User: The target is the CRISPR-associated endoribonuclease Cas2 from Actinomycetes.

Target sequence: MALTVIVAYDISEDNRRARLAAVLQAYGDRIQKSVFVLSADQPLIDDLHRRARDIIDLDRDSVYFFRQCAPCWESVGVVGQATVAEPQRYWAVF

Starting minibinder: SLKKRRQIMLRILGRAIKILQRQLADPNEKQSPRMKRIKRIAVATMTANLLAAGFTEEQIRNQ

Predicted starting complex, target first:
């Protein structure tokens, strides 16, 4: 079941930013400089989360996933920013 | 840290909502009917996320 997912990111280094944007471009539409809208099922969201983690600098960058599902409004995910050591059930995937 | 994440959420989503709403209202904005629909869905999704997180509409507008 595909959901609307908003992916927002804060990546200062041009190369990492372009690489993430290229990945997101394959699955959705850029609606702002650092914001994409995707239609994605859970397996794709999980894959994008992993690929984002592999691209960004976890200490300096942030990627946020926000999902449309009402029971999932609490499921806002964060990738990056030295917070990866904490379980992200509320924030993962968005 | 949860409090910090909520504030980051408000800042990011609130700013994006404001920009998108301005674009949707601008007759000169180059955007297809499809892109407008996507932007409206995005605004609705982001707004719902902020409300579910406990922010008020006023807090959202003030970003």
């Amino acid at each position: 079941m595909a959901l609307t997912v908003i992916v927002a990111y804060d990546i200062s280094e041009d190369n990492r930013r372009a690489r993430l944007a290229a990945v997101l471009q394959a699955y959705g539409d850029r609606i702002q400089k650092s914001v994409f809208v995707l239609s994605a099922d859970q397996p794709l969201i999980d894959d994008l989360h992993r690929r984002a983690r592999d691209i960004i600098d976890l200490d300096r960058d942030s990627v946020y996933f926000f999902r449309q599902c009402a029971p999932c409004w609490e499921s806002v995910g964060v990738v990056g920013q030295a917070t990866v050591a904490e379980p992200q059930r509320y924030w993962a995937v968005f | 840290s949860l409090k910090k994440r909520r504030q980051i959420m408000l800042r990011i989503l609130g700013r994006a909502i404001k920009i998108l709403q301005r674009q949707l209202a601008d007759p000169n904005e180059k955007q297809s009917p499809r892109m407008k629909r996507i932007k409206r869905i995005a605004v609705a999704t982001m707004t719902a996320n902020l409300l579910a997180a406990g922010f008020t509409e006023e807090q959202i507008r003030n970003q």

Expert: All structures and binding effects here are model predictions, so experiments might show something different.

User: What does M46D+N49E do in the binder's second helix?

Expert: The pair is predicted to bind far worse. Binder Met46 originally rests against target Ile6, and binder Asn49 hydrogen-bonds to the backbone of target Arg67. The variant cannot be placed reliably. Acids probably sacrifice both a nonpolar contact and a hydrogen-bond donor, though their separate costs are unknown. The starting design remains the template.

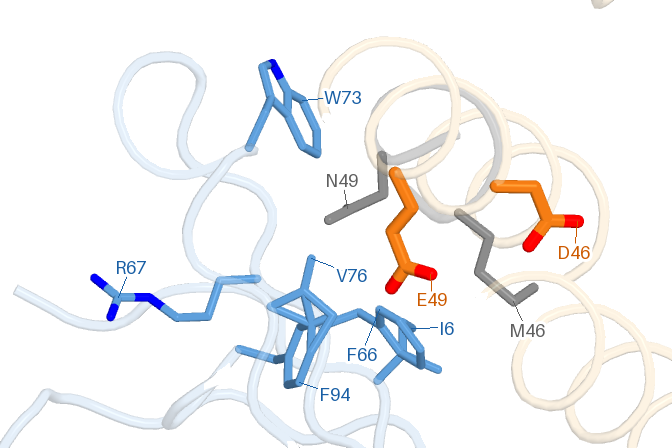
M46D+N49E on the earlier pose, with old side chains gray, new ones orange and target residues, including Ile6, Phe66 and Arg67, blue. These views use one predicted model apiece and draw its polar contacts as dashes; a bond that most other predictions lack is treated as absent in the text.

User: What about K39E, in the same helix?

Expert: It is predicted to be neutral. Binder Lys39 lies against target Ile31, which glutamate only grazes. Neither that contact nor the positive charge seems decisive, and the template keeps lysine.

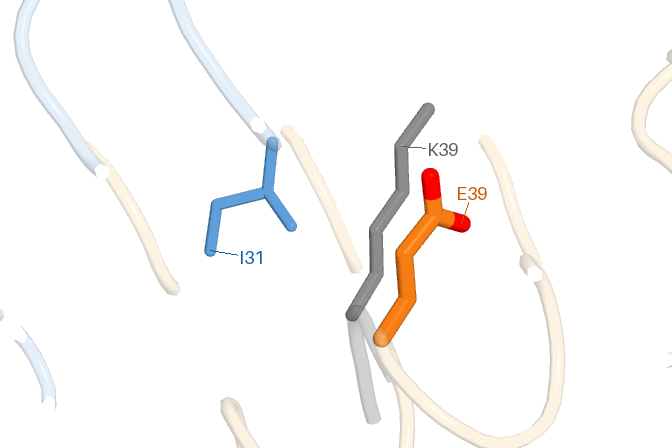
K39E beside target Ile31.

User: How does M46I fare?

Expert: This replacement is computed to be unfavorable, so methionine stays. Isoleucine still meets target Ile6, but the binder shifts: its Met9 takes over from its Ile8 against target Tyr64, and its Ile12 reaches target Asp10. A side chain branched near the backbone may fit less easily here.

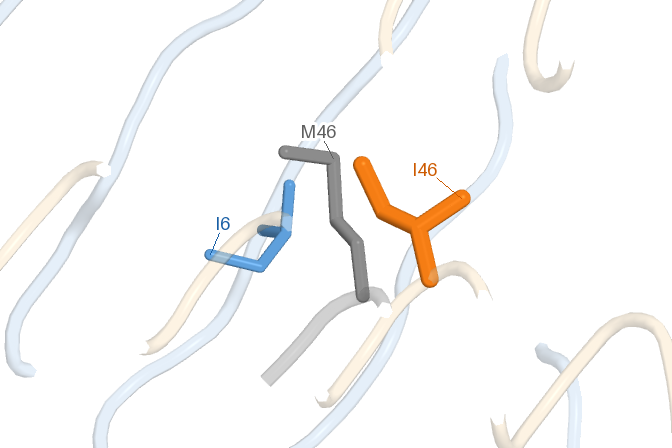
M46I beside target Ile6.

User: And A52M, farther along that helix?

Expert: By the model, it is less likely to bind. Binder Ala52 just brushes target Trp73, and with methionine no dependable binding arrangement emerges. There may be too little room for a long side chain. Alanine stays.

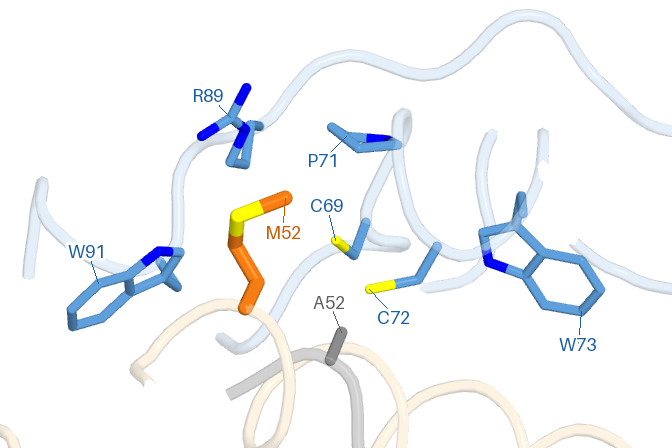
A52M near target Pro71, Trp73 and Trp91.

User: What happens with I19E+T45L, one replacement in each helix?

Expert: The combination is predicted to be deleterious and is dropped. Binder Glu19 touches target Gln32 as isoleucine does. Binder Leu45 keeps threonine's contact with target Ile6 and adds target Arg67 and Gln68, while the pose moves. The extra bulk might displace the helix, but this round cannot separate the replacements.

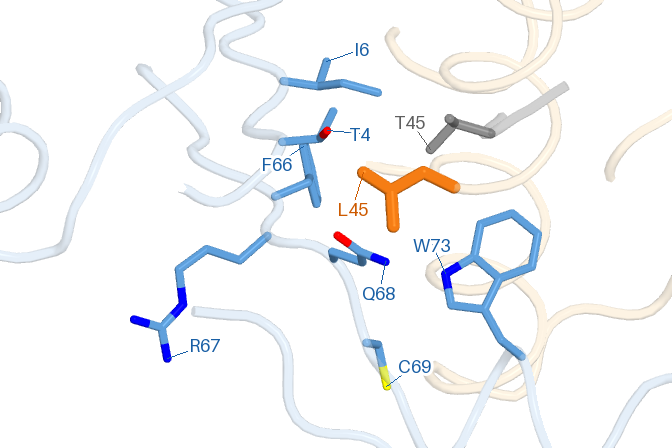
T45L among target Ile6, Arg67 and Gln68.

User: And K3S+T45F?

Expert: This variant is predicted to bind worse, leaving the template unchanged. Binder position 3, in the first helix, has no lasting target contact either way. Binder Phe45 reaches beyond target Ile6 to Thr4, Phe66, Arg67 and Gln68, and the pose again moves. Both pairs that enlarge position 45 lose ground, suggesting that broader contact there comes at the expense of fit.

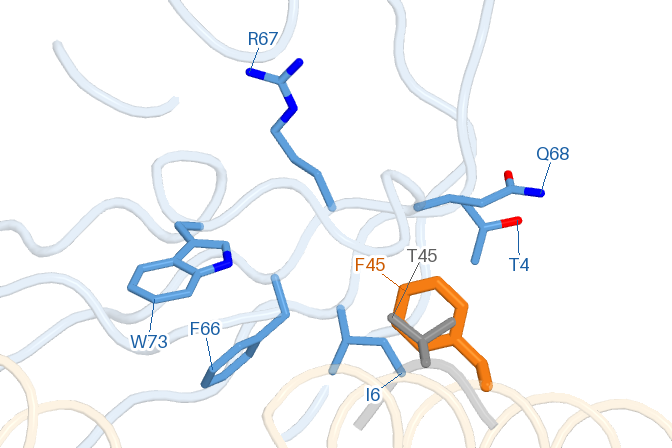
T45F among target Thr4, Ile6, Phe66, Arg67 and Gln68.

User: What does I8R+I19E do in the first helix?

Expert: It is predicted to bind better and becomes the template. Where binder Ile8 leans on target Tyr64, arginine forms a salt bridge with target Asp10, hydrogen-bonds to the backbone of target Arg60, and both touches and hydrogen-bonds to target Ser62. Binder Glu19 stays against target Gln32.

As the pose adjusts, binder Met9, Ile12 and Met35 gain contacts with target Tyr64, Asp10 and Ile31, respectively, while binder Ile38 leaves target Asp29. Arginine's long reach and positive, hydrogen-donating tip plausibly suit this polar patch, although neither replacement is tested alone.

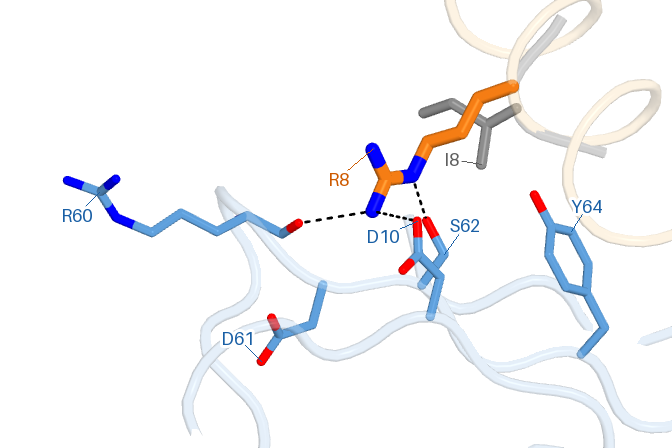
I8R near target Asp10, Arg60, Ser62 and Tyr64, with the old binder laid onto the new pose.

User: How about L20Y?

Expert: The model makes it far less likely to bind. Binder Leu20, in the first helix, nestles against target Ile31 and Gln32, whereas the tyrosine variant has no trustworthy placement. The larger, hydroxyl-bearing ring probably cannot reproduce that nonpolar fit, so leucine stays.

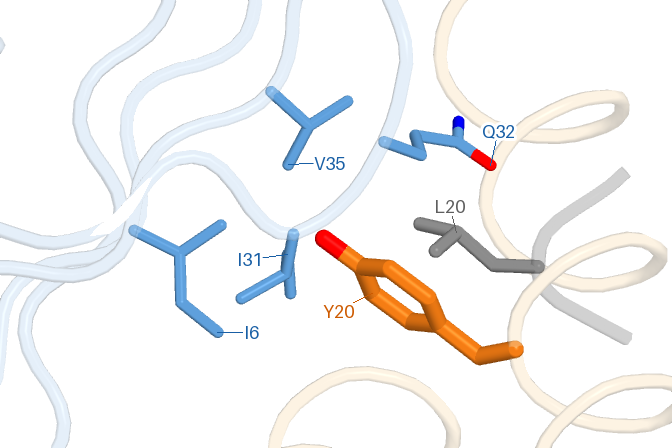
L20Y near target Ile6, Ile31, Gln32 and Val35.

User: What comes of M9I+M46L?

Expert: Together they are computed to be strongly unfavorable, and both methionines stay. Binder Met9 touches target Tyr64 and Tyr90, but isoleucine keeps only Tyr64. Binder Leu46 preserves the contacts with target Ile6 and Phe66. Elsewhere, binder Arg8 loses its hydrogen bond to the target Arg60 backbone, while the backbone of binder Ala16 gains one to target Gln32. The losses may contribute, but they do not clearly explain so large a drop.

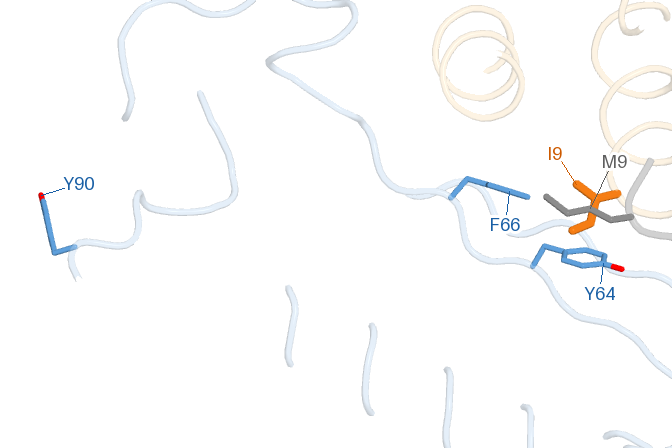
M9I beside target Tyr64, Phe66 and Tyr90.

User: And L13V, in the first helix?

Expert: It is predicted to bind far better and joins the template. Binder Leu13 contacts target Phe66, while valine meets both Phe66 and Tyr64. The backbone of binder Ala16 also gains a hydrogen bond to target Gln32. A shorter hydrophobic side chain may let the helix settle more snugly onto these aromatic strand residues.

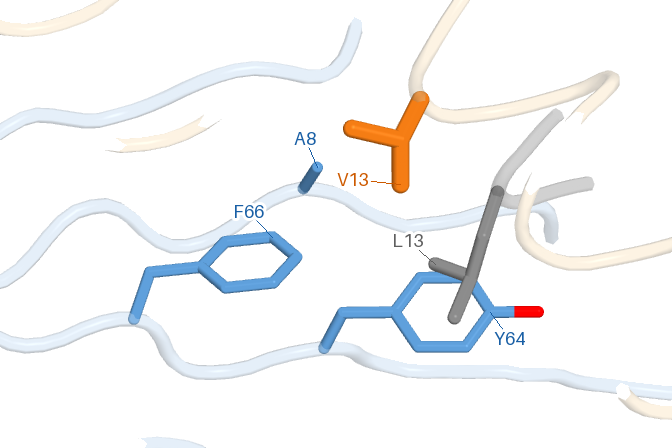
L13V beside target Ala8, Tyr64 and Phe66.

User: What does E19Q change?

Expert: Predicted binding is about the same, so glutamate stays. Either residue lies against target Gln32, suggesting that charge matters little at binder position 19. New contacts from binder Arg5 to target Phe94 and binder Ala53 to target Tyr90 bring no evident benefit.

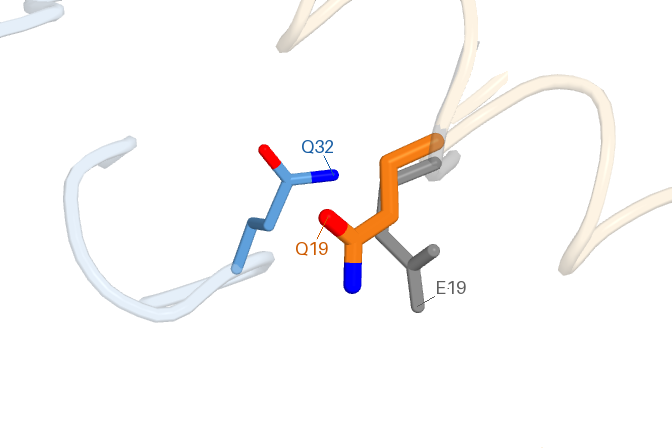
E19Q beside target Gln32.

User: How does I38L do in the second helix?

Expert: This replacement is predicted to be beneficial and is carried forward. Binder Ile38 touches only target Val37, while leucine also reaches target Asp29 and Ile31. The backbone of binder Leu20 gains a hydrogen bond to target Gln32 too. Moving the branch outward apparently spreads the same nonpolar volume over more of the target's strands.

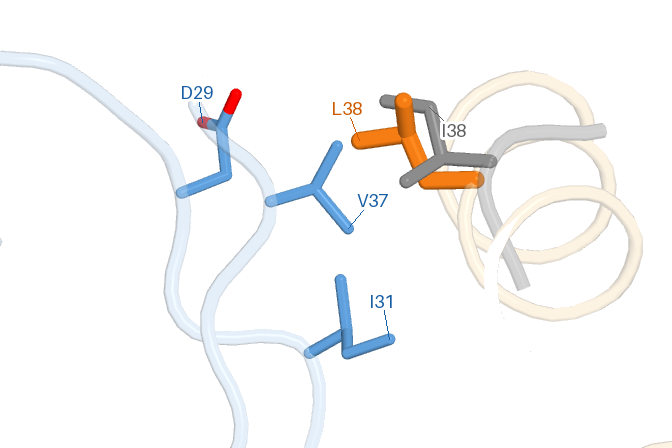
I38L among target Asp29, Ile31 and Val37.

User: What about M46F?

Expert: The computed effect is neutral, and methionine remains. Phenylalanine keeps target Ile6 and Phe66 and adds target Ala8 and Val35, but binder Thr45 loses touch with target Gln68. This hydrophobic patch seems to accept a ring, with gains and losses perhaps cancelling.

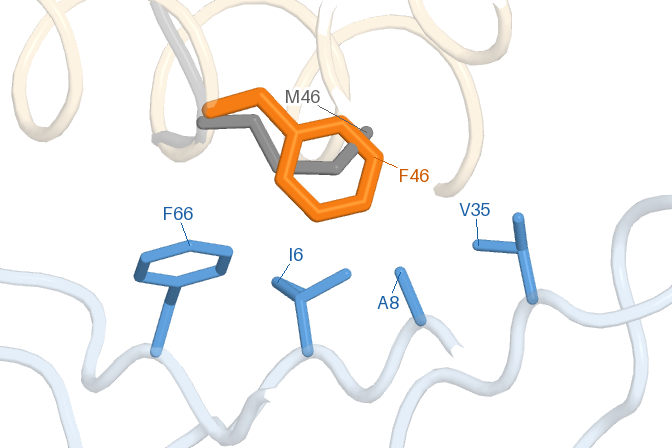
M46F among target Ile6, Ala8, Val35 and Phe66, with the old binder laid onto the new pose.

User: And R34K?

Expert: By the model, it is about as likely to bind. Both residues form a salt bridge from the second helix to target Asp29, so either positive group appears adequate. Binder Arg8 loses its packing against target Ser62 at no clear cost. The template keeps Arg34.

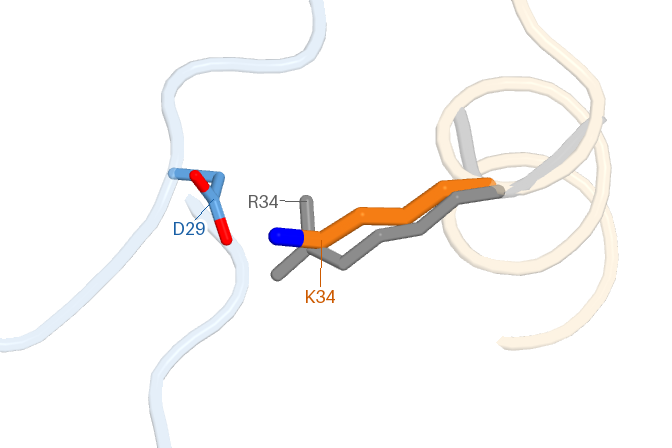
R34K beside target Asp29, with the old binder laid onto the new pose.

User: What does N49H do?

Expert: It is predicted to be neutral, so asparagine stays. In this template, binder Asn49 rests on target Phe66. Histidine keeps that contact, adds target Tyr90 and hydrogen-bonds to the target Arg67 backbone. The contacts do not explain why these additions bring no advantage.

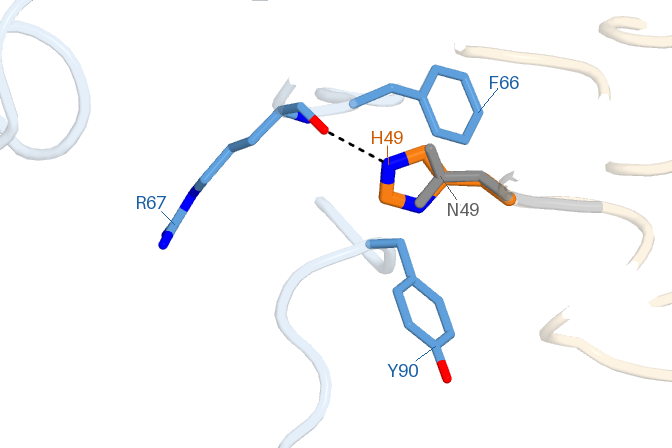
N49H near target Phe66, Arg67 and Tyr90, with the old binder laid onto the new pose.

User: How does L20D+R34G fare?

Expert: The pair is predicted to be severely deleterious and is dropped. Binder Asp20 hydrogen-bonds to target Gln32 but gives up leucine's packing against target Ile31 and Gln32. Binder Gly34 has no side chain to bridge to target Asp29. The pose moves, and binder Gln23 loses its hydrogen bond to target Gln32. Removing nonpolar packing and a charge pair together probably loosens this region, though each share is unknown.

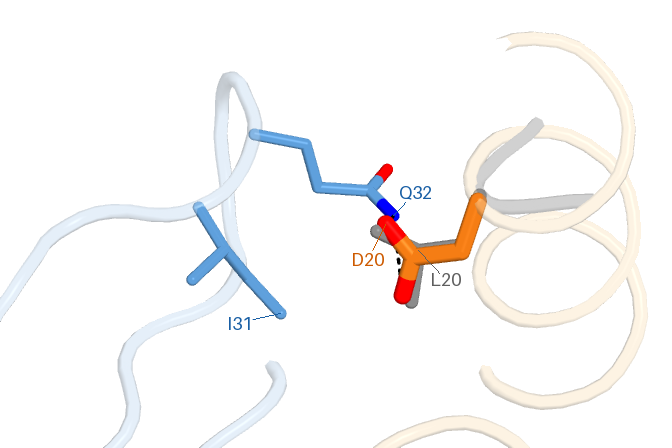
L20D beside target Ile31 and Gln32, with the old binder laid onto the new pose.

User: Which design ranks highest overall?

Expert: The one carrying I8R+L13V+I19E+I38L. It is predicted to bind far better than the start, with a confidently modelled interface.

Final sequence: SLKKRRQRMLRIVGRAIKELQRQLADPNEKQSPRMKRLKRIAVATMTANLLAAGFTEEQIRNQ

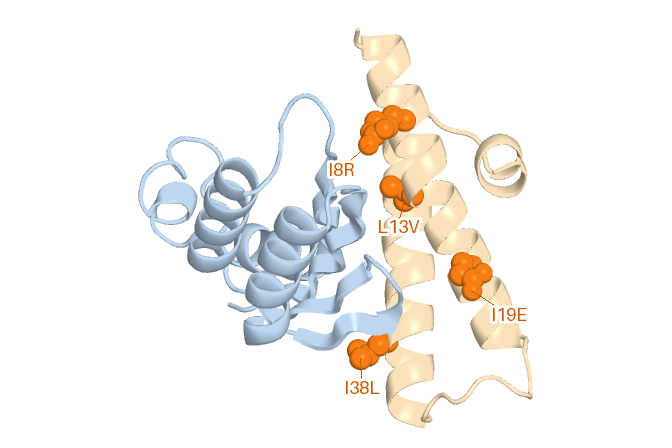
The final complex, with the target pale blue, the binder pale orange and side chains that differ from the start as orange spheres.

User: What does this target want from a binder?

Expert: The predictions favor two helices laying well-fitted nonpolar side chains across the target's strands. Binder Met9, Ile12 and a compact Val13 cover the area around target Tyr64 and Phe66. Leucines at binder positions 20 and 38 meet target Ile31, and methionine or phenylalanine at binder position 46 covers target Ile6.

Around that core, they favor binder Arg8 facing target Asp10, a preference seen only alongside I19E, and arginine or lysine at binder position 34 facing target Asp29. Binder Gln23 and the backbones of binder Ala16 and Leu20 hydrogen-bond to target Gln32. Binder positions 19, 39 and 49 tolerate some variation.

In the binder, the predictions disfavor tyrosine at 20, isoleucine at 46 and methionine at 52. Paired replacements also caution against bulk at 45, M9I+M46L, M46D+N49E and L20D+R34G. Shape appears to matter more than simply touching additional target residues.